Student: Which surface of the target does this binder cover? The target is a globin domain-containing protein from Nitrospirota, and the binder is a nanobody, numbered sequentially along its chain.
Target sequence: MPIRDVIASYGRCCVHPAFFDRFYEIFLASDPVIRPMFARTNFAKQKALLREGVSMLLMHLEGKPVGTACLDRIAETHSPKRMNVTARLYELWITSLVKTIKEFDGECTPEVEAEWRRALHAGVHYLMMQGVKAA
Starting nanobody: QVQLQESGGGLVQPGGSLRLSCAASGSISSLFFMGWYRQAPGKQREQVATIFREGIAFYADSVKGRFTISRDNAKNTVYLQMNSLKPEDTAVYYCNAVNLEESYDDSASWGQGTQVTVSS

Modelled complex:
Amino acid sequence: MPIRDVIASYGRCCVHPAFFDRFYEIFLASDPVIRPMFARTNFAKQKALLREGVSMLLMHLEGKPVGTACLDRIAETHSPKRMNVTARLYELWITSLVKTIKEFDGECTPEVEAEWRRALHAGVHYLMMQGVKAA
Amino acid sequence: QVQLQESGGGLVQPGGSLRLSCAASGSISSLFFMGWYRQAPGKQREQVATIFREGIAFYADSVKGRFTISRDNAKNTVYLQMNSLKPEDTAVYYCNAVNLEESYDDSASWGQGTQVTVSS
């Protein structure tokens, strides 16, 4: 099952304390508009939120209701205007996360990378289309 | 603001094929994703297929293996090849798109729809 390969890959990444630090280094450098958005961010809290968010995205893709409920709450309560969230931000987020995964998961084959990209795009599509419906 | 125009709908017998087209008013390379939704009478609109800039595509379970979404950047057009059509595929098919620069609140553009009818 392709999602199980992604979950295993995520587990291999998460054992490295520097994984989420490295993600934010890549993400903040990916486009000049990103770094100012995080100027007052508590990164210890932000890393924890990201770790849980990716976990819930993967659970959603497994069909687990707890993951779906978490994504539904994010879509409802997320304030794109406050964070200036656009599709470009999601694209940069996906690209940055995949780059980080490839640095930390020594078992990230081209097949595992492709399944990560599919999983992340599916989660983002769900979030964006739920926001449109909720309007 | 991208404008979307669907074409290619029609009446077809079960087991037949149709190819839907969705022409965009601008370059589709600036769109984060494009896709197809459908709505049968008395039913909610449902996702059929979506394709991202990178070429990654998703399909509803009910159409997997029968439908293929593709794009042609030179023609600024997205296609839905529909094979092995069934009566339950009867619906108005809508193209949508999300621009990279659109905010979360106002993200999707929609076409006006094209009717597909599968009838024996």

Tutor: It covers two helical stretches of the target. One carries A87, R88, Y90 and E91; the other runs from R117 through H121 and H125 to M129. The patch mixes greasy side chains with basic ones, plus one acidic residue, E91. On the binder, F32 and F33 of CDR1 sit over the greasy part, CDR2 lies along R118, H121 and H125, and CDR3 reaches R88. The structures and the outcomes are both computed, by comparing how a structure prediction model scores each interface; nothing here is measured.

Student: The first round is E101Q, in CDR3. Is it an improvement over the parent for binding the target?

Tutor: No, it's predicted to be a step backward, so the parent stays. E101 packs on the target's R88 and forms a salt bridge with it. Q101 loses both and only grazes T86. Glutamine is about the same size but has no charge, so the lost attraction to R88 probably explains the drop.

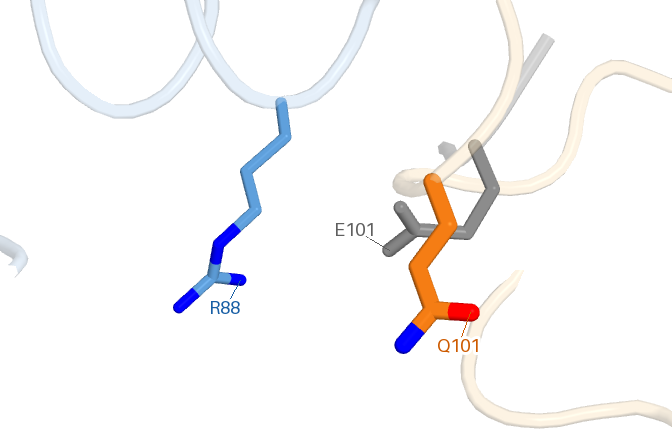
E101Q in close-up, with the old side chain gray, the new one orange and the target's R88 blue. These views use one predicted model apiece and draw its polar contacts as dashes; some don't hold up in repeat predictions, and the text doesn't count them.

Student: Next, F32K + R53N, one mutation in CDR1 and one in CDR2. Does predicted binding get worse or better?

Tutor: Worse, most likely, and by a large margin; the parent is kept. F32 nestles among the target's A87, Y90, E91, V124 and M128, while R53 makes a salt bridge with E91. With both changed, the model no longer places the binder with confidence, so there are no new contacts to read. A charged lysine probably suits that greasy pocket badly, and asparagine can't replace arginine's charge, but the round can't divide the blame.

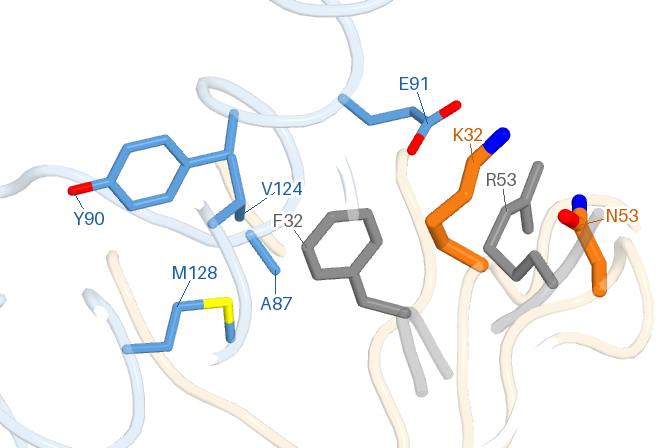
F32K + R53N, with the target's A87, Y90, E91, V124 and M128.

Student: Now F58Q + S103D, in CDR2 and CDR3. Give a verdict: tighter, looser or the same?

Tutor: Tighter, by prediction, and this pair becomes the new parent. The contacts don't make the reason obvious. F58 packs on the target's R118, H121 and A122, and Q58 keeps only A122. S103 grazes V85 and T86, and D103 has no steady contact at all. Elsewhere, the binder's Y37 and W110 now reach V132. Neither mutation can be given the credit alone.

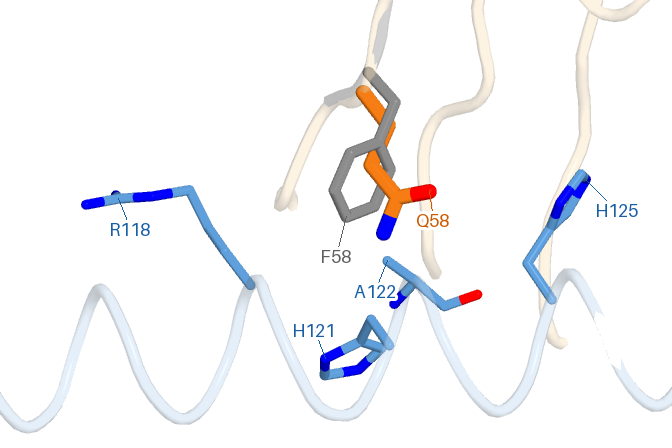
F58Q, with the target's R118, H121, A122 and H125.

Student: L100F + S107D, both in CDR3. Is that a neutral change as far as binding goes?

Tutor: No, it's predicted to be detrimental, and strongly so; the parent holds. L100 packs on the target's A87, R88 and E91, and its backbone bonds to the backbone of R88. F100 keeps that backbone bond but loses A87. The larger ring may fit less well there, though S107D could share the blame, even if residue 107 touches nothing steadily before or after.

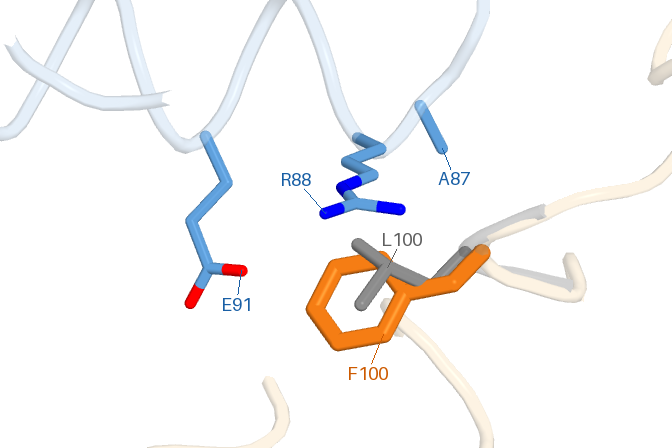
L100F, with the target's A87, R88 and E91.

Student: The same position again, with its neighbour: L100A + E101D. Does it favour binding or disfavour it?

Tutor: It's predicted to disfavour it, so the parent stays. A100 merely brushes A87, R88 and E91, where leucine packs firmly, and the backbone bond to R88 goes. D101 has no steady contact, so the salt bridge with R88 is lost too. Both new side chains are shorter, which probably leaves them out of reach, but the two effects can't be separated.

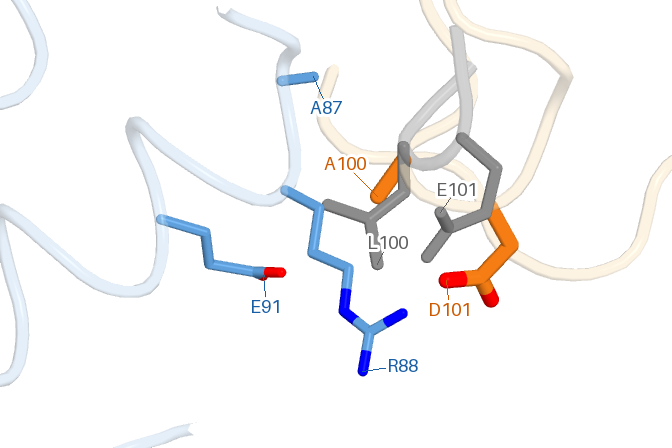
L100A + E101D, with the target's A87, R88 and E91.

Student: F33L + N99S, in CDR1 and CDR3. Is this an improvement over the parent?

Tutor: No, the prediction is a big step backward, and the parent is unchanged. F33 packs on the target's H125 and M129, whereas N99 only skims A87. The variant has no trustworthy pose, so its contacts can't be compared. Losing the aromatic ring beside H125 and M129 is the likelier cause, given how little N99 touches, but that is an inference about a joint change.

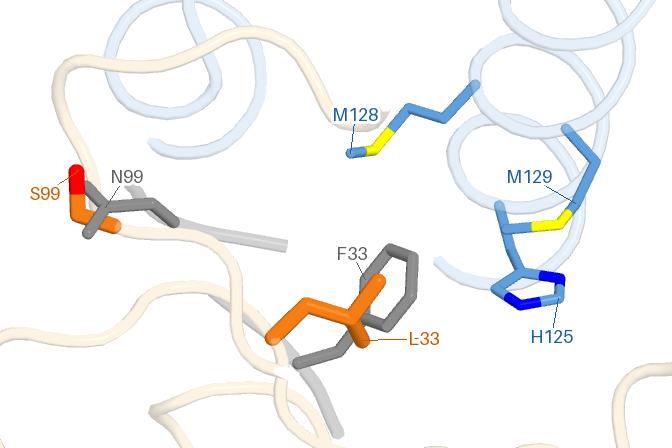
F33L + N99S, with the target's H125, M128 and M129.

Student: What about F32M + F52V, in CDR1 and CDR2? Worse or better?

Tutor: Much worse, most likely, and the parent remains. F32 fills the pocket around A87, Y90, E91, V124 and M128, and F52 packs on H121 and H125. Both replacements are still greasy, yet the model loses confidence in where the binder sits. So hydrophobic character alone doesn't seem enough here; the missing aromatic rings may matter, at one position or both.

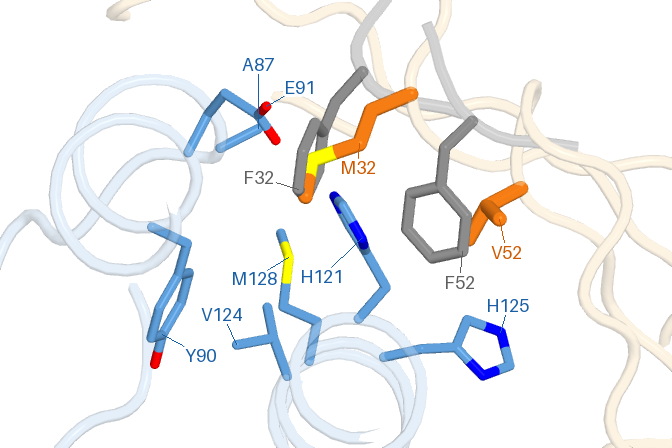
F32M + F52V, with target residues including A87, Y90, E91, H121, V124, H125 and M128.

Student: I56F + N96H, in CDR2 and CDR3. Tighter, looser or the same?

Tutor: Looser, by a wide predicted margin; the parent stands. I56 packs on the target's R117, R118 and H121, and F56 loses R118. N96 grazes M129, while H96 packs on it properly. The binder's E54 also ends up close to E91, two like charges together. The bulkier phenylalanine may disturb its surroundings, but the histidine could contribute as well.

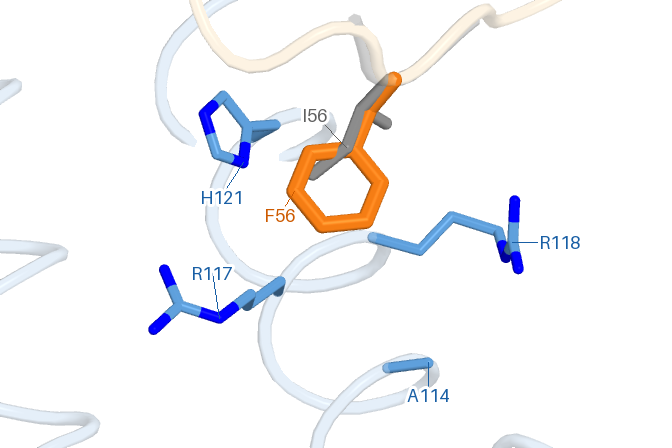
I56F, with the target's A114, R117, R118 and H121.

Student: Back to CDR3 with a single mutation, L100R. Is it neutral for binding?

Tutor: No, it's predicted to be strongly detrimental, so the parent is kept. R100 does gain a salt bridge with the target's E91, but it also puts a positive charge close to R88. The whole pose shifts, and E101 loses its salt bridge with R88. Repulsion between the two arginines probably outweighs the new attraction.

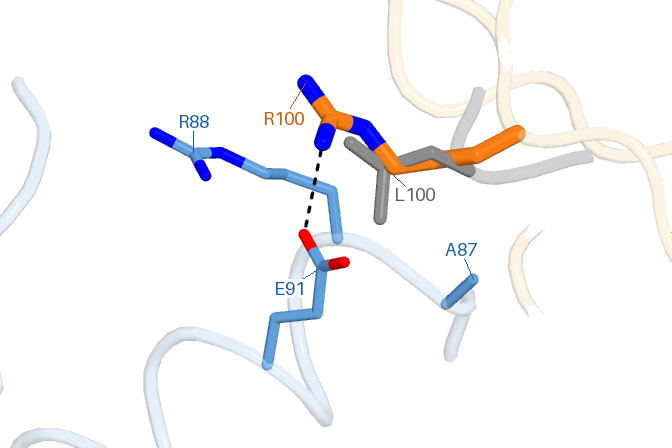
L100R, with the target's A87, R88 and E91.

Student: F32H + F52T, in CDR1 and CDR2. Does this favour binding or disfavour it?

Tutor: It's expected to disfavour it heavily, and the parent doesn't change. The pair removes the same two phenylalanines, one among A87, Y90, E91, V124 and M128, the other on H121 and H125. Again the model finds no dependable pose. Histidine and threonine are both more polar than phenylalanine, which probably suits these greasy contacts poorly, though the round doesn't say which loss counts more.

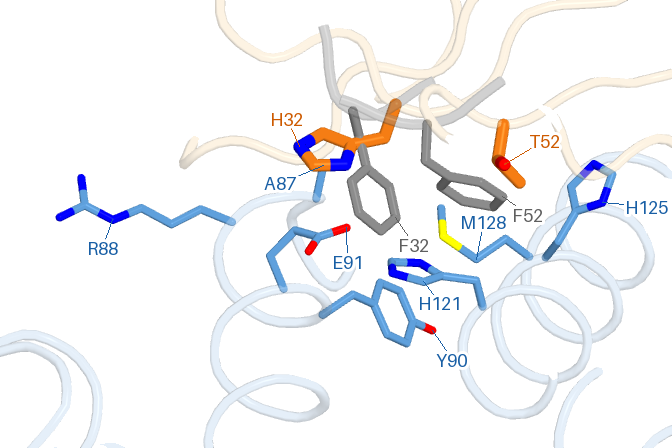
F32H + F52T, with target residues including A87, Y90, E91, H121, H125 and M128.

Student: CDR2 again, this time Q58L alone. Is it an improvement over the parent?

Tutor: Yes, an improvement by prediction, and L58 is carried forward. Q58 packs only on the target's A122; L58 packs on A122 and H125. The likely reason is that a greasy side chain suits this contact better than a polar one. Since nothing else changes, the gain belongs to this mutation.

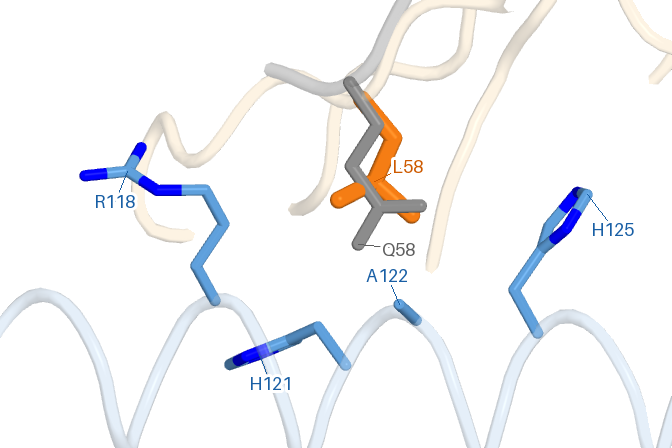
Q58L, with the target's R118, H121, A122 and H125.

Student: N96K, in CDR3 and on its own. Does predicted binding get worse or better?

Tutor: Most likely neither, so the parent stays as it is. N96 just grazes the target's M129, and K96 packs on it, while the binder's Y37 adds packing on H125. Those extra contacts bring no predicted benefit, and the contact list doesn't say why. It does suggest that position 96 tolerates change.

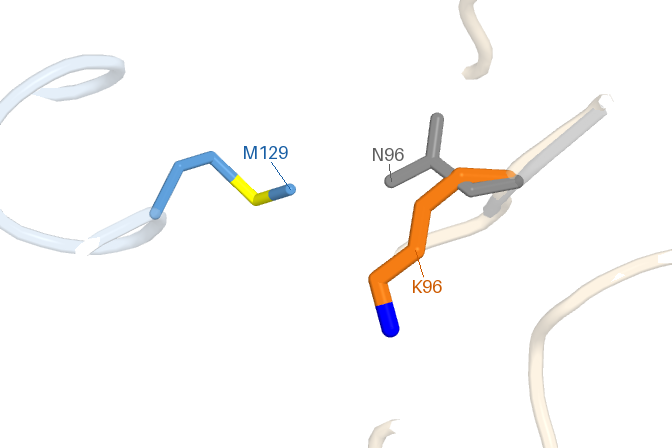
N96K, with the target's M129.

Student: L100P, alone in CDR3. Tighter, looser or the same?

Tutor: Looser, the model predicts, and the parent holds. P100 keeps the backbone bond to R88 and still packs on A87 and R88, but it loses E91. F52 also stops packing on H125. Y104 and D105 pick up new contacts, which evidently don't compensate. Proline's smaller side chain may be what gives up E91.

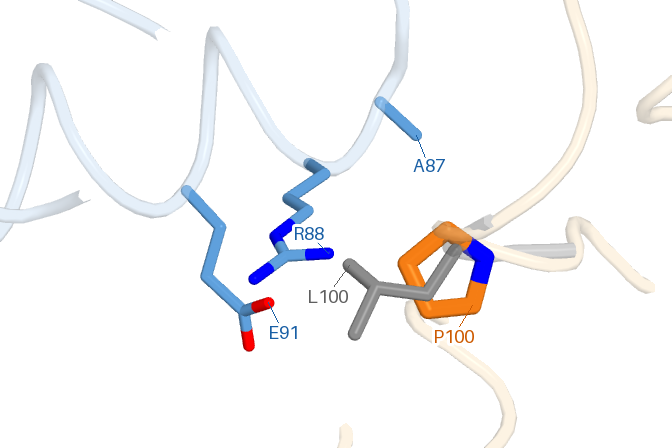
L100P, with the target's A87, R88 and E91.

Student: E54N + N99P, in CDR2 and CDR3. Is it neutral as far as binding goes?

Tutor: No, it's predicted to be beneficial, and the pair goes into the parent. E54 bonds to the target's H121 but sits close to E91, which carries the same negative charge. N54 keeps the bond to H121 without that charge, so relief of repulsion is a reasonable explanation. P99 skims A87 just as N99 does, so its share is unclear; the gain belongs to the pair.

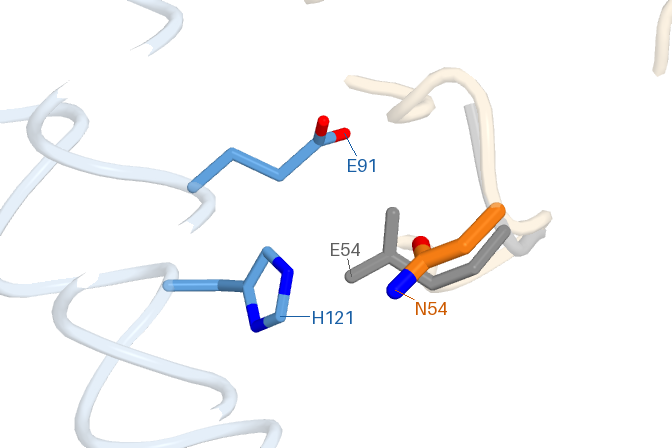
E54N, with the target's E91 and H121.

Student: F52Y, a single mutation in CDR2. Does it favour binding or disfavour it?

Tutor: It's predicted to disfavour it strongly, so the parent stays. F52 packs on the target's H121 in this parent. Tyrosine keeps the aromatic ring and adds only a hydroxyl, yet the model can't settle on a pose. The added polar group may be unwelcome there, but with no reliable contacts to inspect, that stays a guess.

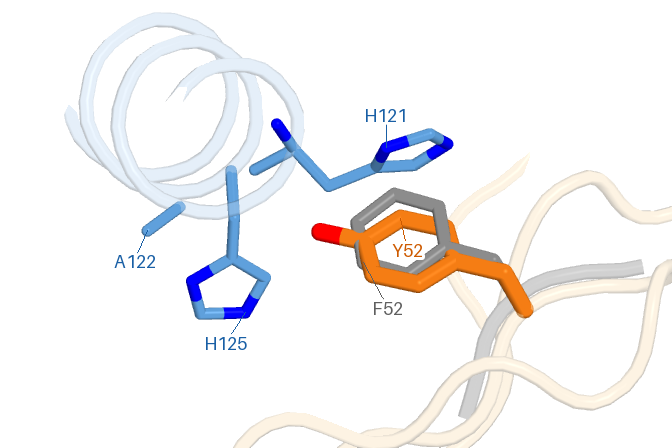
F52Y laid onto the earlier design's pose, with the target's H121, A122 and H125.

Student: A108V, near the end of CDR3. Is it an improvement over the parent?

Tutor: No, it's predicted to be on par, and the parent is retained. Alanine and valine both pack on the target's V132, so the local contact is much the same. The binder's Y37 loses a hydrogen bond to H125, with no clear predicted cost.

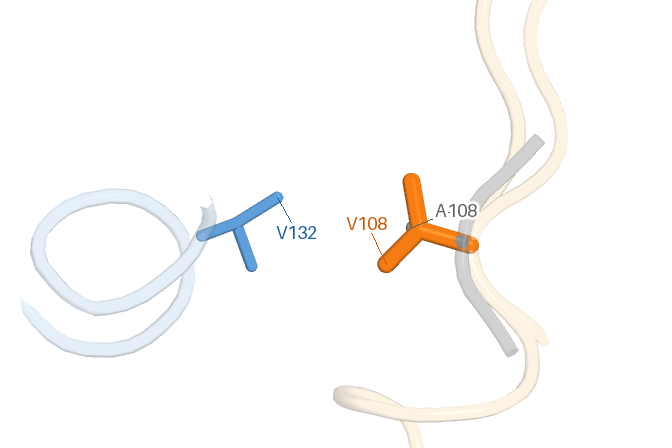
A108V, with the target's V132.

Student: F32L + D105F, in CDR1 and CDR3. Worse or better?

Tutor: Far worse, most likely, and the parent is unchanged. L32 still packs on A87 and M128 and reaches Y90, but it gives up E91 and V124. D105 packs on the target's P80, K81 and G131; F105 keeps only P80. Trading a negative side chain for a greasy one beside K81 probably doesn't help. L100 also loses its backbone bond to R88, and the two mutations can't be told apart.

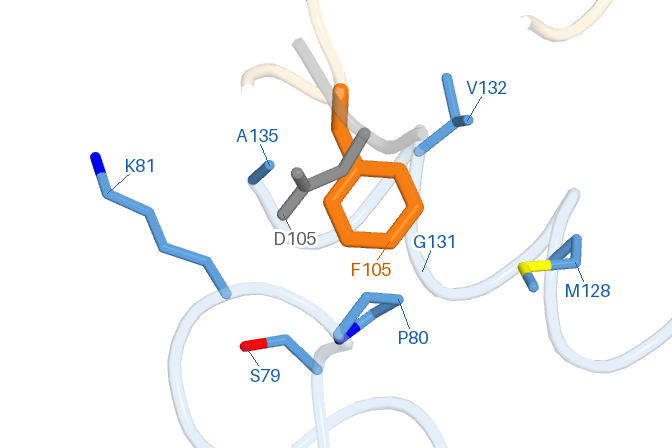
D105F, with target residues including P80, K81, G131 and V132.

Student: F32T + P99V, in CDR1 and CDR3. Tighter, looser or the same?

Tutor: Much looser, by prediction, so the parent stays. T32 touches only Y90 and M128, losing A87, E91 and V124. V99 has no steady contact, where P99 had a faint one. The pose shifts, and R53 loses its salt bridge with E91. Threonine is probably too small and polar to fill phenylalanine's place, though P99V is part of the change.

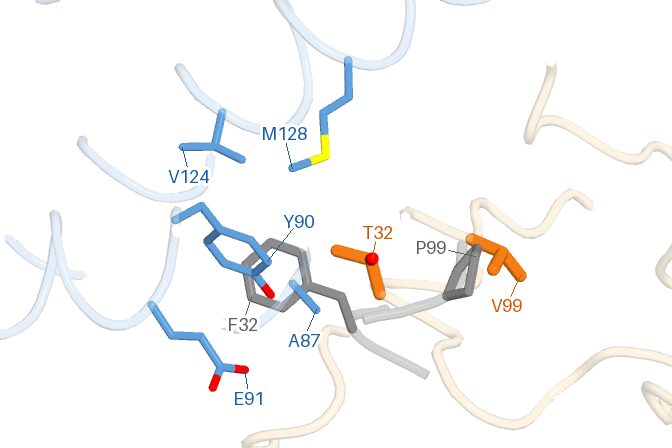
F32T + P99V, with the target's A87, Y90, E91, V124 and M128.

Student: So which design is the overall best, and how does it compare with the start?

Tutor: The best is the parent that came out of E54N + N99P. It differs from the start by E54N, F58L, N99P and S103D, is predicted to bind far better, and has a confidently modelled interface.
Final nanobody: QVQLQESGGGLVQPGGSLRLSCAASGSISSLFFMGWYRQAPGKQREQVATIFRNGIALYADSVKGRFTISRDNAKNTVYLQMNSLKPEDTAVYYCNAVPLEEDYDDSASWGQGTQVTVSS

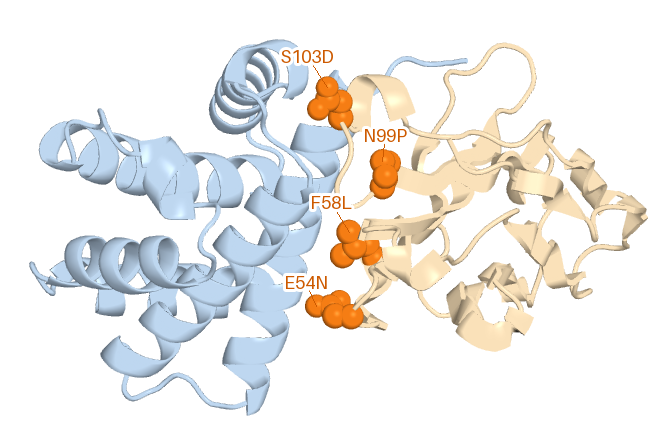
The whole final complex, target pale blue and binder pale orange, with the side chains that differ from the start as orange spheres.

Student: What does this target want from a binder, then?

Tutor: The predictions favor phenylalanine at 32, in the pocket formed by A87, E91, V124 and M128. Lysine, methionine, histidine, leucine and threonine all fare far worse there, though always alongside a second mutation. Phenylalanine also looks best at 52, against H121: tyrosine fails there on its own, and valine and threonine fail in pairs. F33, against H125 and the methionines, is probably worth keeping, on the evidence of one paired round.

Near R88, position 100 favors leucine. Alanine, proline, phenylalanine and arginine all do worse, the first and third in pairs, so avoid both shrinking it and adding positive charge. Next to it, keep the full-length acid E101: removing its charge alone costs predicted binding. R53 faces E91 with the opposite charge, and its one replacement, made in a pair, goes badly.

At 58, leucine beats glutamine outright, on A122 and H125. At 54, a neutral side chain that still bonds to H121 looks better than an acid close to E91, with the caveat that N99P came along. Keep I56 and D105 too, though each was tested only in a pair. Positions 96 and 108 matter less, since the single mutations there change little. In short, the predictions favor aromatic rings over the greasy patch, an acid for R88, a base for E91, and no like charges face to face.